# Designing a minibinder against a Pseudomonas TAL effector repeat-containing protein

The target is a TAL effector repeat-containing protein from Pseudomonas.

Target sequence: MLKVAAHDGGAQALQALLDKGPALRNAGFSLDNLVKVAANIGGAQALQALLDKGPALRQAGFGPDNLVRIAGNNGGKKTLETLLQIHSQLTRGGVSHDEILTLATKQRGASGALQSKLNELTAAGR

Starting binder: SREARRIREFKRALAAILRQPGLSPEFRRFLESLRDDDGSGSYEELLKPLLSFVFRNGAKRLFAAQ

This is the structural model for those sequences.
């Protein structure tokens, strides 16, 4: 196992690509998409979230290009987790797939935006 | 800049890996070329060749077999 300093963002990206690259390729993410995710802040954690949450999110109708957009933004790991947790409730409350994607692809605060939308629906009895 | 810092961190990590025993000759030479690259200008341009190498070779080709 290759070991690098865990707190350096550039070192974390290097470690993540070496450790997870083959699995990410096998999961169907292209090289260009993964480079974009790896280059951003928190990229290593977002890459792992694509592996962990990607299959369920794809079954929910979120394609790989949309997942990479979400993963590549600030807090992408948390946004993928929140999306997986609440997408069904948003859909049942009448939120369109396109609106869910608009919220999920915000460059900042996407996880909070998704949760706020759910809170609005819950408060309205939807 | 933040990008320049990430490039320095990336190259520092490359140097640390190069000090480890057991790298395959192909991986060692690749990492040395990436460490010595002073013309790319962007962090993504360093990450892309690394990921391409990993996609082509897989994790098991990174170390010499015994």

All structures and binding effects here are model predictions, so experiments might show something different.

## Helix 1 and helix 3 contacts

Under E9D, A13S, L14Q and R56Q, predicted binding is far worse than for the starting binder, our first template. Binder Glu9 had hydrogen-bonded to the backbone of target Gly9 and Gly10, while binder Ala13 and Leu14 covered target Val4, Ala11 and Leu14. The candidate has no reliable pose, perhaps because polar groups suit that nonpolar patch poorly.

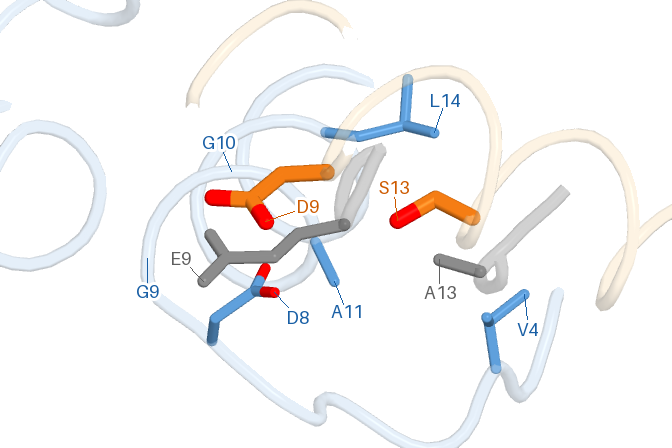
E9D and A13S near target Asp8, Gly10 and Ala11, with old side chains gray, new ones orange and target residues blue. Throughout, dashed lines are the polar contacts of just the one model drawn; the discussion ignores those that don't recur across predictions.

For the E9T, F10Y, V54T, L62P candidate, the interface is predicted to bind far worse. Binder Phe10 had rested on target Gly10 and Leu14, and binder Val54 on target Gly21 and Pro22. Both positions gain a hydroxyl that may be costly to bury, though no dependable complex confirms this.

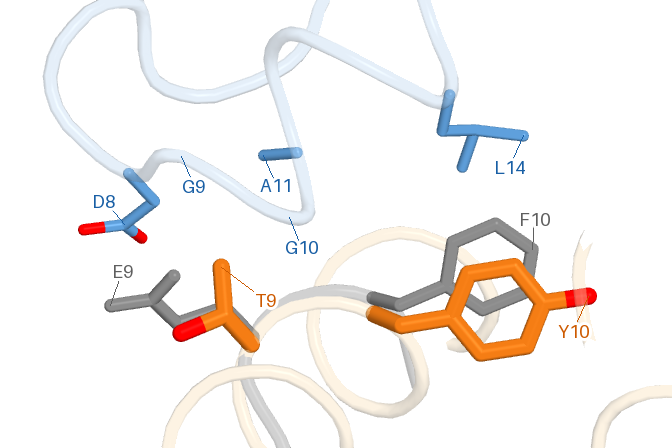
E9T and F10Y, overlaid on the template pose, near target Asp8, Gly10 and Leu14.

Next to the template, the F10H, R12Q, Q20M, L50F candidate is modelled to bind far worse. Its placement is uncertain. Binder Gln12 lacks the charge for the salt bridge to target Asp8, and binder Phe50 may crowd target Leu14, Leu17 and Leu18.

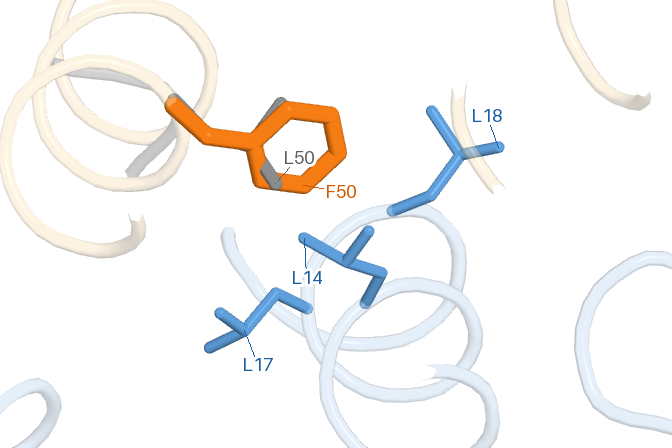
L50F beside target Leu14, Leu17 and Leu18.

There is reason to expect that R6A makes binding far weaker. Binder Arg6 had hydrogen-bonded to the backbone of target Asn40, which a methyl group cannot do. This mutation alone unsettles the pose, suggesting that the bond anchors helix 1 in this template.

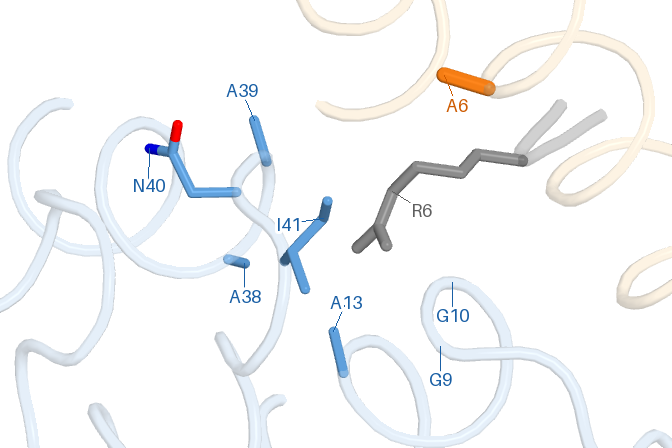
R6A beside target Ala39, Asn40 and Ile41.

The computed effect of R2L, L50Q, L51M and F55L on binding is a large reduction. Binder Arg2 had touched target Ile41, and the other three covered a leucine-rich surface. No clear pose emerges. Placing polar binder Gln50 against target Leu14, Leu17 and Leu18 is one plausible cost.

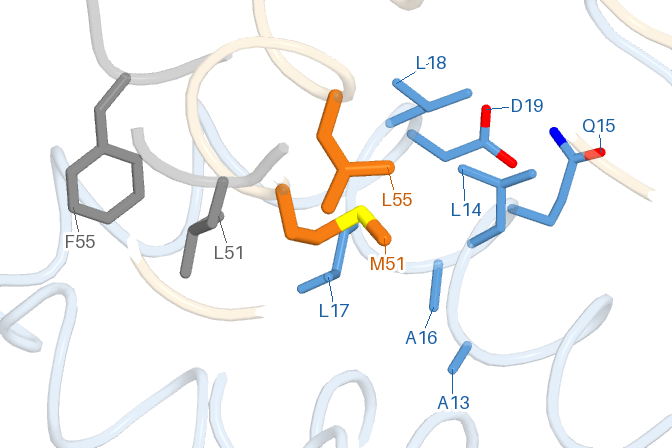
F55L and L51M, overlaid on the template pose, with target Leu14, Leu17 and Leu18.

Under R6Q, predicted binding is better. Binder Gln6 hydrogen-bonds to the backbone of target Ala39 in place of Asn40, so the shorter, neutral amide seems to suit this helix end. Although binder Ile17 loses contact with target Leu2, this candidate becomes the template.

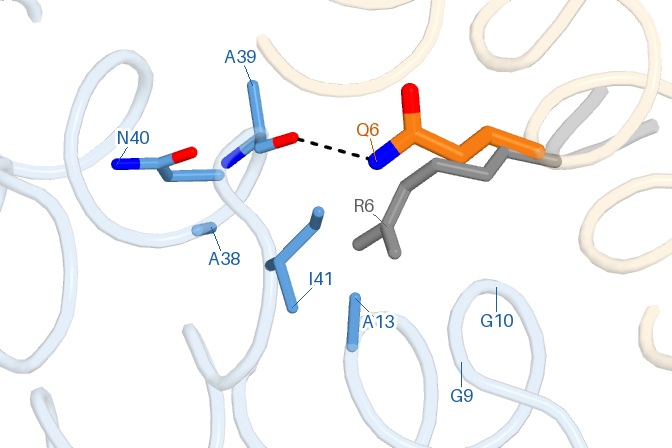
R6Q beside target Ala39 and Asn40.

## The leucine-rich face and its edges

For the E9L, I17V, F55L, L62I candidate, the modelled interface binds far worse. Leucine cannot reproduce the side-chain hydrogen bonds from binder Glu9 to target Gly9 and Gly10, and binder Val17 has less reach toward target Leu14. Without a trustworthy pose, these remain possible causes.

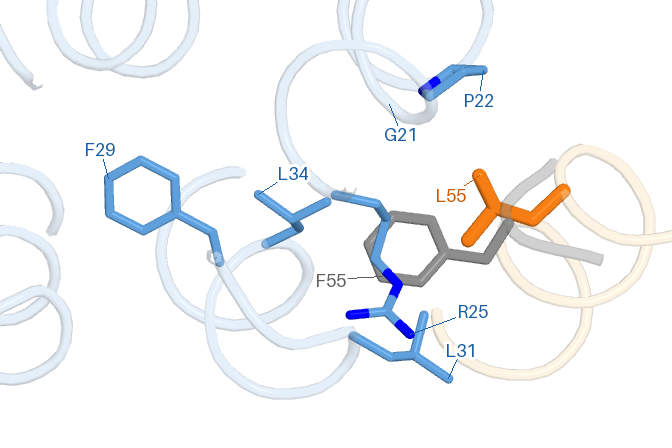
F55L among target Gly21, Arg25, Leu31 and Leu34.

Next to the template, the R2H, A13K, Y43F, L51Y candidate is expected to bind far worse. Binder Ala13 had sat against target Ala11, and binder Leu51 among target Leu17, Leu31, Leu34 and Val35. Larger, more polar residues may fit neither spot, and the binder finds no definite position.

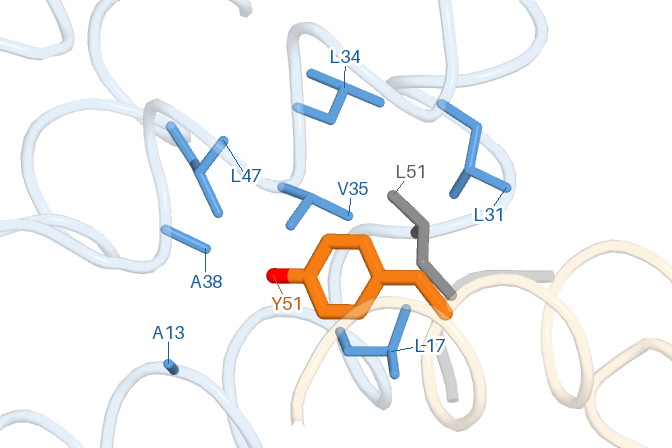
L51Y among target Leu17, Leu31, Leu34 and Val35.

There is reason to expect that Q20V, L50V, V54W and F55W make binding far weaker. Binder Val54 and Phe55 had both lain close against target Gly21. Two tryptophans could hold the helices apart there, although the new arrangement is unresolved.

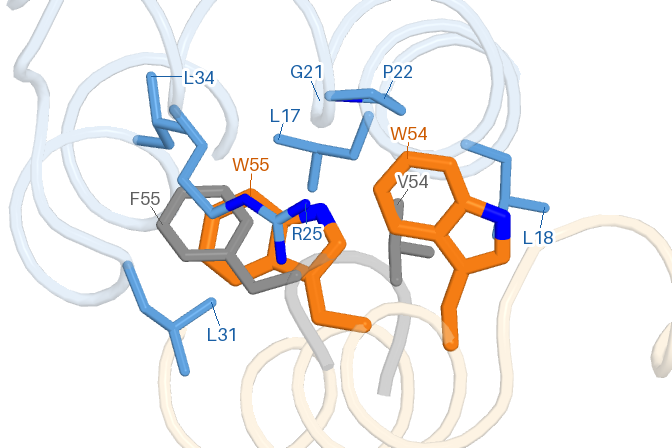
F55W and V54W near target Gly21, Pro22 and Arg25.

The predicted effect of Q6E, E44A, L47I and F55L is a large drop in binding. Glutamate lacks the donor group that binder Gln6 probably offers the backbone of target Ala39, and binder Ala44 has less surface for target Val35. There is no convincing complex to inspect.

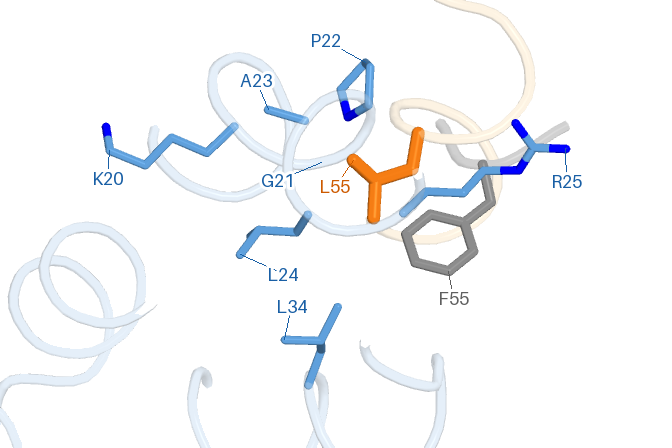
F55L, overlaid on the template pose, near target Gly21, Pro22 and Arg25.

Under Q6K, I17A, L62F and F63A, computed binding is far worse. Binder positions 62 and 63 had contributed little contact, so the likelier costs are changing the partner of target Ala39 and cutting binder Ile17 back from target Leu14. The pose is again doubtful.

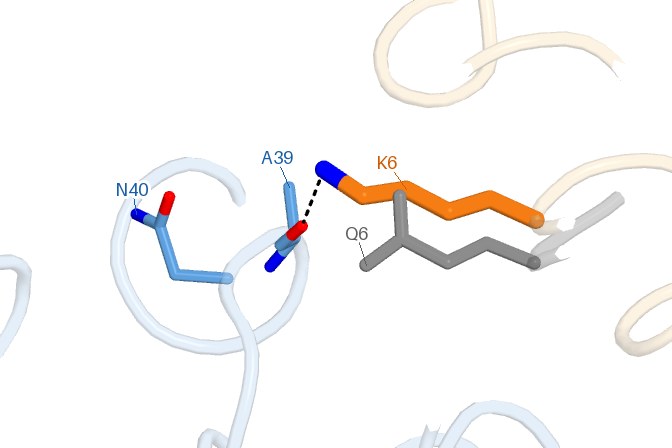
Q6K beside target Ala39 and Asn40.

For the Q6S, A13I, L51M, F55Q candidate, the interface is expected to bind far worse. Binder Ser6 may fall short of target Ala39, while binder Gln55 brings an amide to where a ring covered target Leu31 and Leu34. No settled structure separates these possibilities.

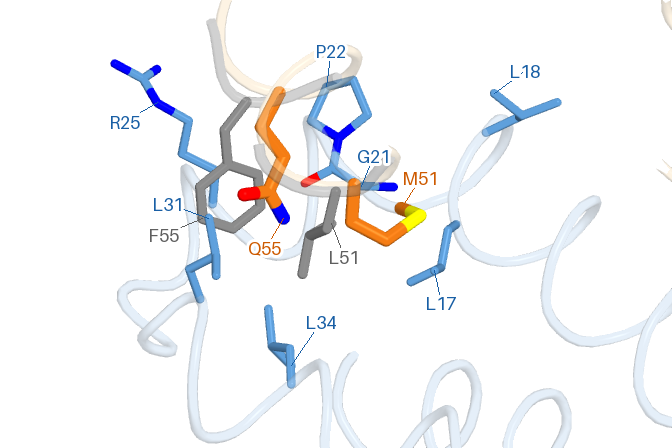
L51M and F55Q, overlaid on the template pose, near target Leu17, Leu31 and Leu34.

Next to the template, the L51N candidate binds far worse in the prediction. Binder Leu51 had filled the hollow formed by target Leu17, Leu31, Leu34 and Val35. Asparagine is similarly branched but polar, and this swap alone leaves no credible pose, pointing to a need for hydrophobic packing.

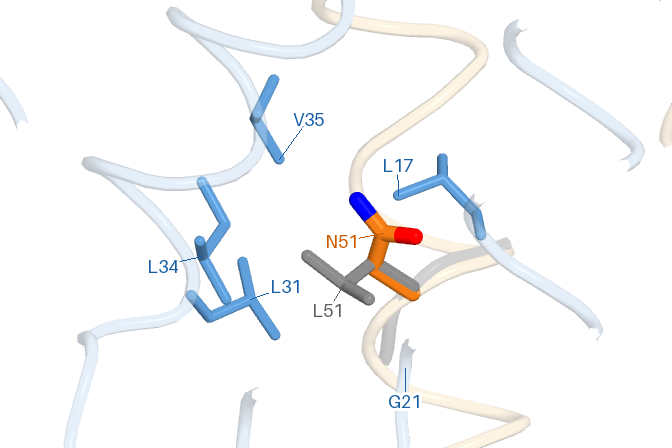
L51N, overlaid on the template pose, among target Leu17, Leu31, Leu34 and Val35.

## Around target Gly10 and Pro22

There is reason to expect that R2L, E9Y, R12K and L14F weaken binding greatly. Binder Glu9 and Arg12 had held the target's Asp8 to Gly10 stretch through hydrogen bonds and a salt bridge. Lysine keeps its predecessor's charge, but tyrosine probably replaces the carboxylate poorly. The candidate cannot be placed reliably.

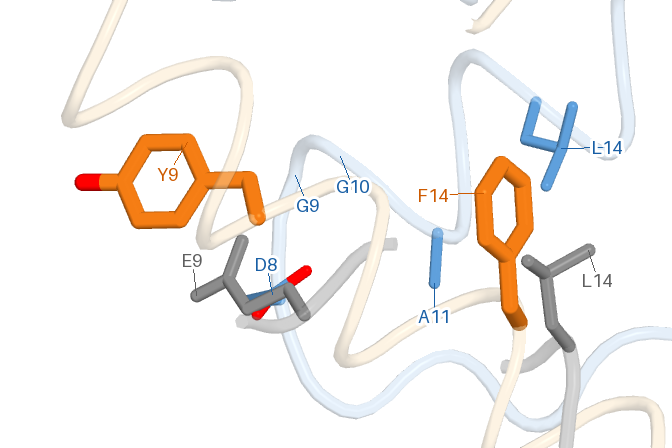
E9Y and L14F near target Asp8, Gly10 and Leu14.

Judged against the template, the predicted effect of A13G, D37E, F55L and F63Y is a large improvement in binding. Binder Gly13 only grazes target Ala11, where alanine had packed. Binder Leu55 gives up target Gly21 and Leu34 for Pro22, keeping Arg25 and Leu31. Meanwhile, binder Leu47 gains target Val35, and binder Leu51 takes over target Gly21 from binder Val54.

The smaller side chains may let the helices reseat, since binder Glu37 and Tyr63 make no lasting contact. Still, F55L also appears in three much poorer candidates, and no single mutation can take the credit. All four enter the template.

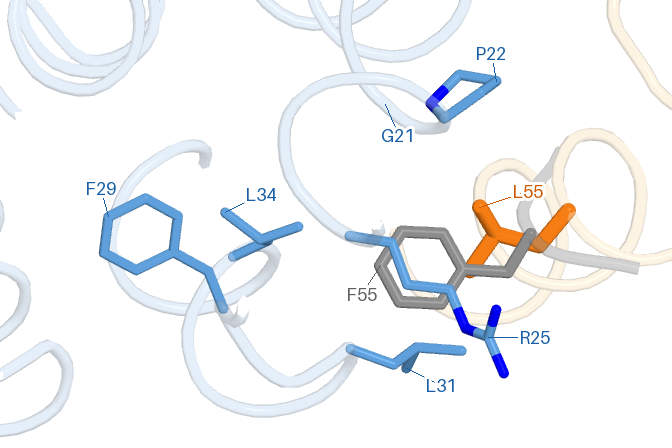
F55L near target Pro22, Arg25 and Leu31.

Under R19K, Y43F, V54I and A65S, modelled binding is better. Binder Tyr43 had packed only against target Ala39, whereas phenylalanine also reaches target Gly10 and Ala13. Binder Ile54 adds target Leu17 to valine's contacts with target Leu18 and Pro22. Binder Glu44 picks up target Lys36, though binder Leu50 loses target Leu18.

Binder Lys19 and Ser65 stay off the interface, so fuller nonpolar packing is the likely explanation. All four mutations carry forward.

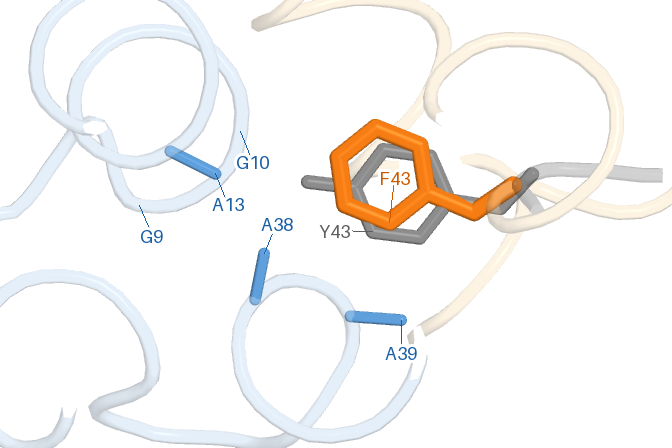
Y43F near target Gly10, Ala13 and Ala39.

For the Q6A, E37D, E44A, L47I candidate, the interface is predicted to bind worse. Binder Ala6 loses the hydrogen bond to target Ala39, and binder Ala44 surrenders most of the packing along target Val35, Lys36 and Ala39. Binder Ile47 keeps leucine's partners, but binder Leu50 leaves target Leu14 and Leu17. New contacts from binder Ile17 and Gln20 to the target's N-terminal end apparently do not compensate.

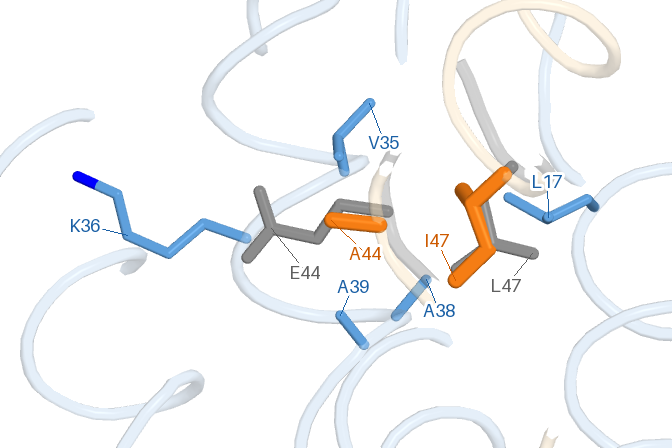
L47I and E44A near target Leu17, Val35, Lys36 and Ala39.

Next to the template, the F10I candidate is computed to bind far worse. Binder Ile10 keeps target Leu14 but loses target Gly10, and binder Glu9 also stops packing there. Binder Phe43 trades target Ala13 for Ala38, and binder Glu44 loses target Ala39. A flat ring probably covers the exposed glycine backbone better than a branched chain does.

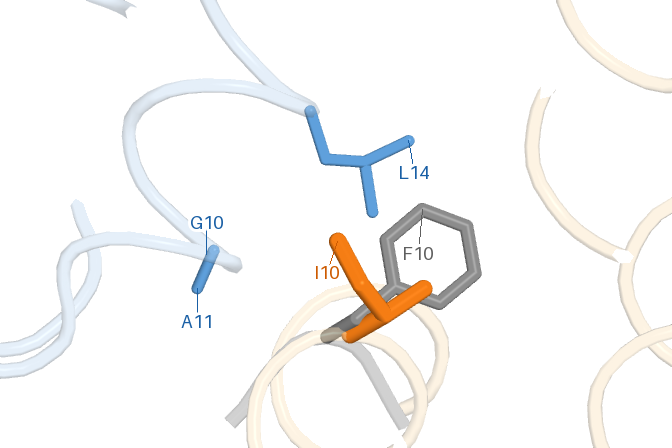
F10I near target Gly10, Ala11 and Leu14.

## The whole interface

The best design carries R6Q, A13G, R19K, D37E, Y43F, V54I, F55L, F63Y and A65S, and is predicted to bind far better than the start, with a well-defined interface.

Final binder: SREARQIREFKRGLAAILKQPGLSPEFRRFLESLRDEDGSGSFEELLKPLLSFILRNGAKRLYASQ

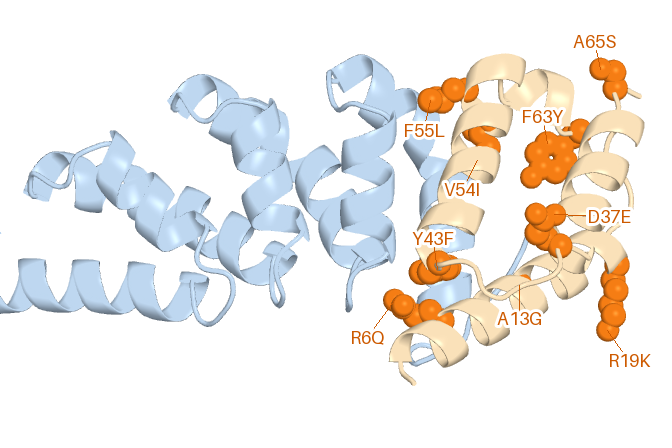
The final complex, with the target pale blue, the binder pale orange and side chains that differ from the start as orange spheres.

On binder helix 1, the predictions favor Phe10 over target Gly10, with binder Leu14 and Ile17 joining it against target Leu14. Polar binder residues border this patch: Gln6 bonds to the backbone of target Ala39, Glu9 to that of target Gly9 and Gly10, and Arg12 pairs with target Asp8.

On binder helix 3, they favor a nonpolar stripe of Phe43, Leu47, Leu50, Leu51, Ile54 and Leu55. Beside it, binder Glu44 lies along target Val35 and Lys36, and binder Lys48 pairs with target Asp32.

Single mutations argue most directly against alanine at binder position 6, isoleucine at 10 and asparagine at 51. More tentatively, because these mutations come in groups, the predictions favor keeping binder Glu9, using glycine at 13, and avoiding polar residues or tryptophans in the stripe.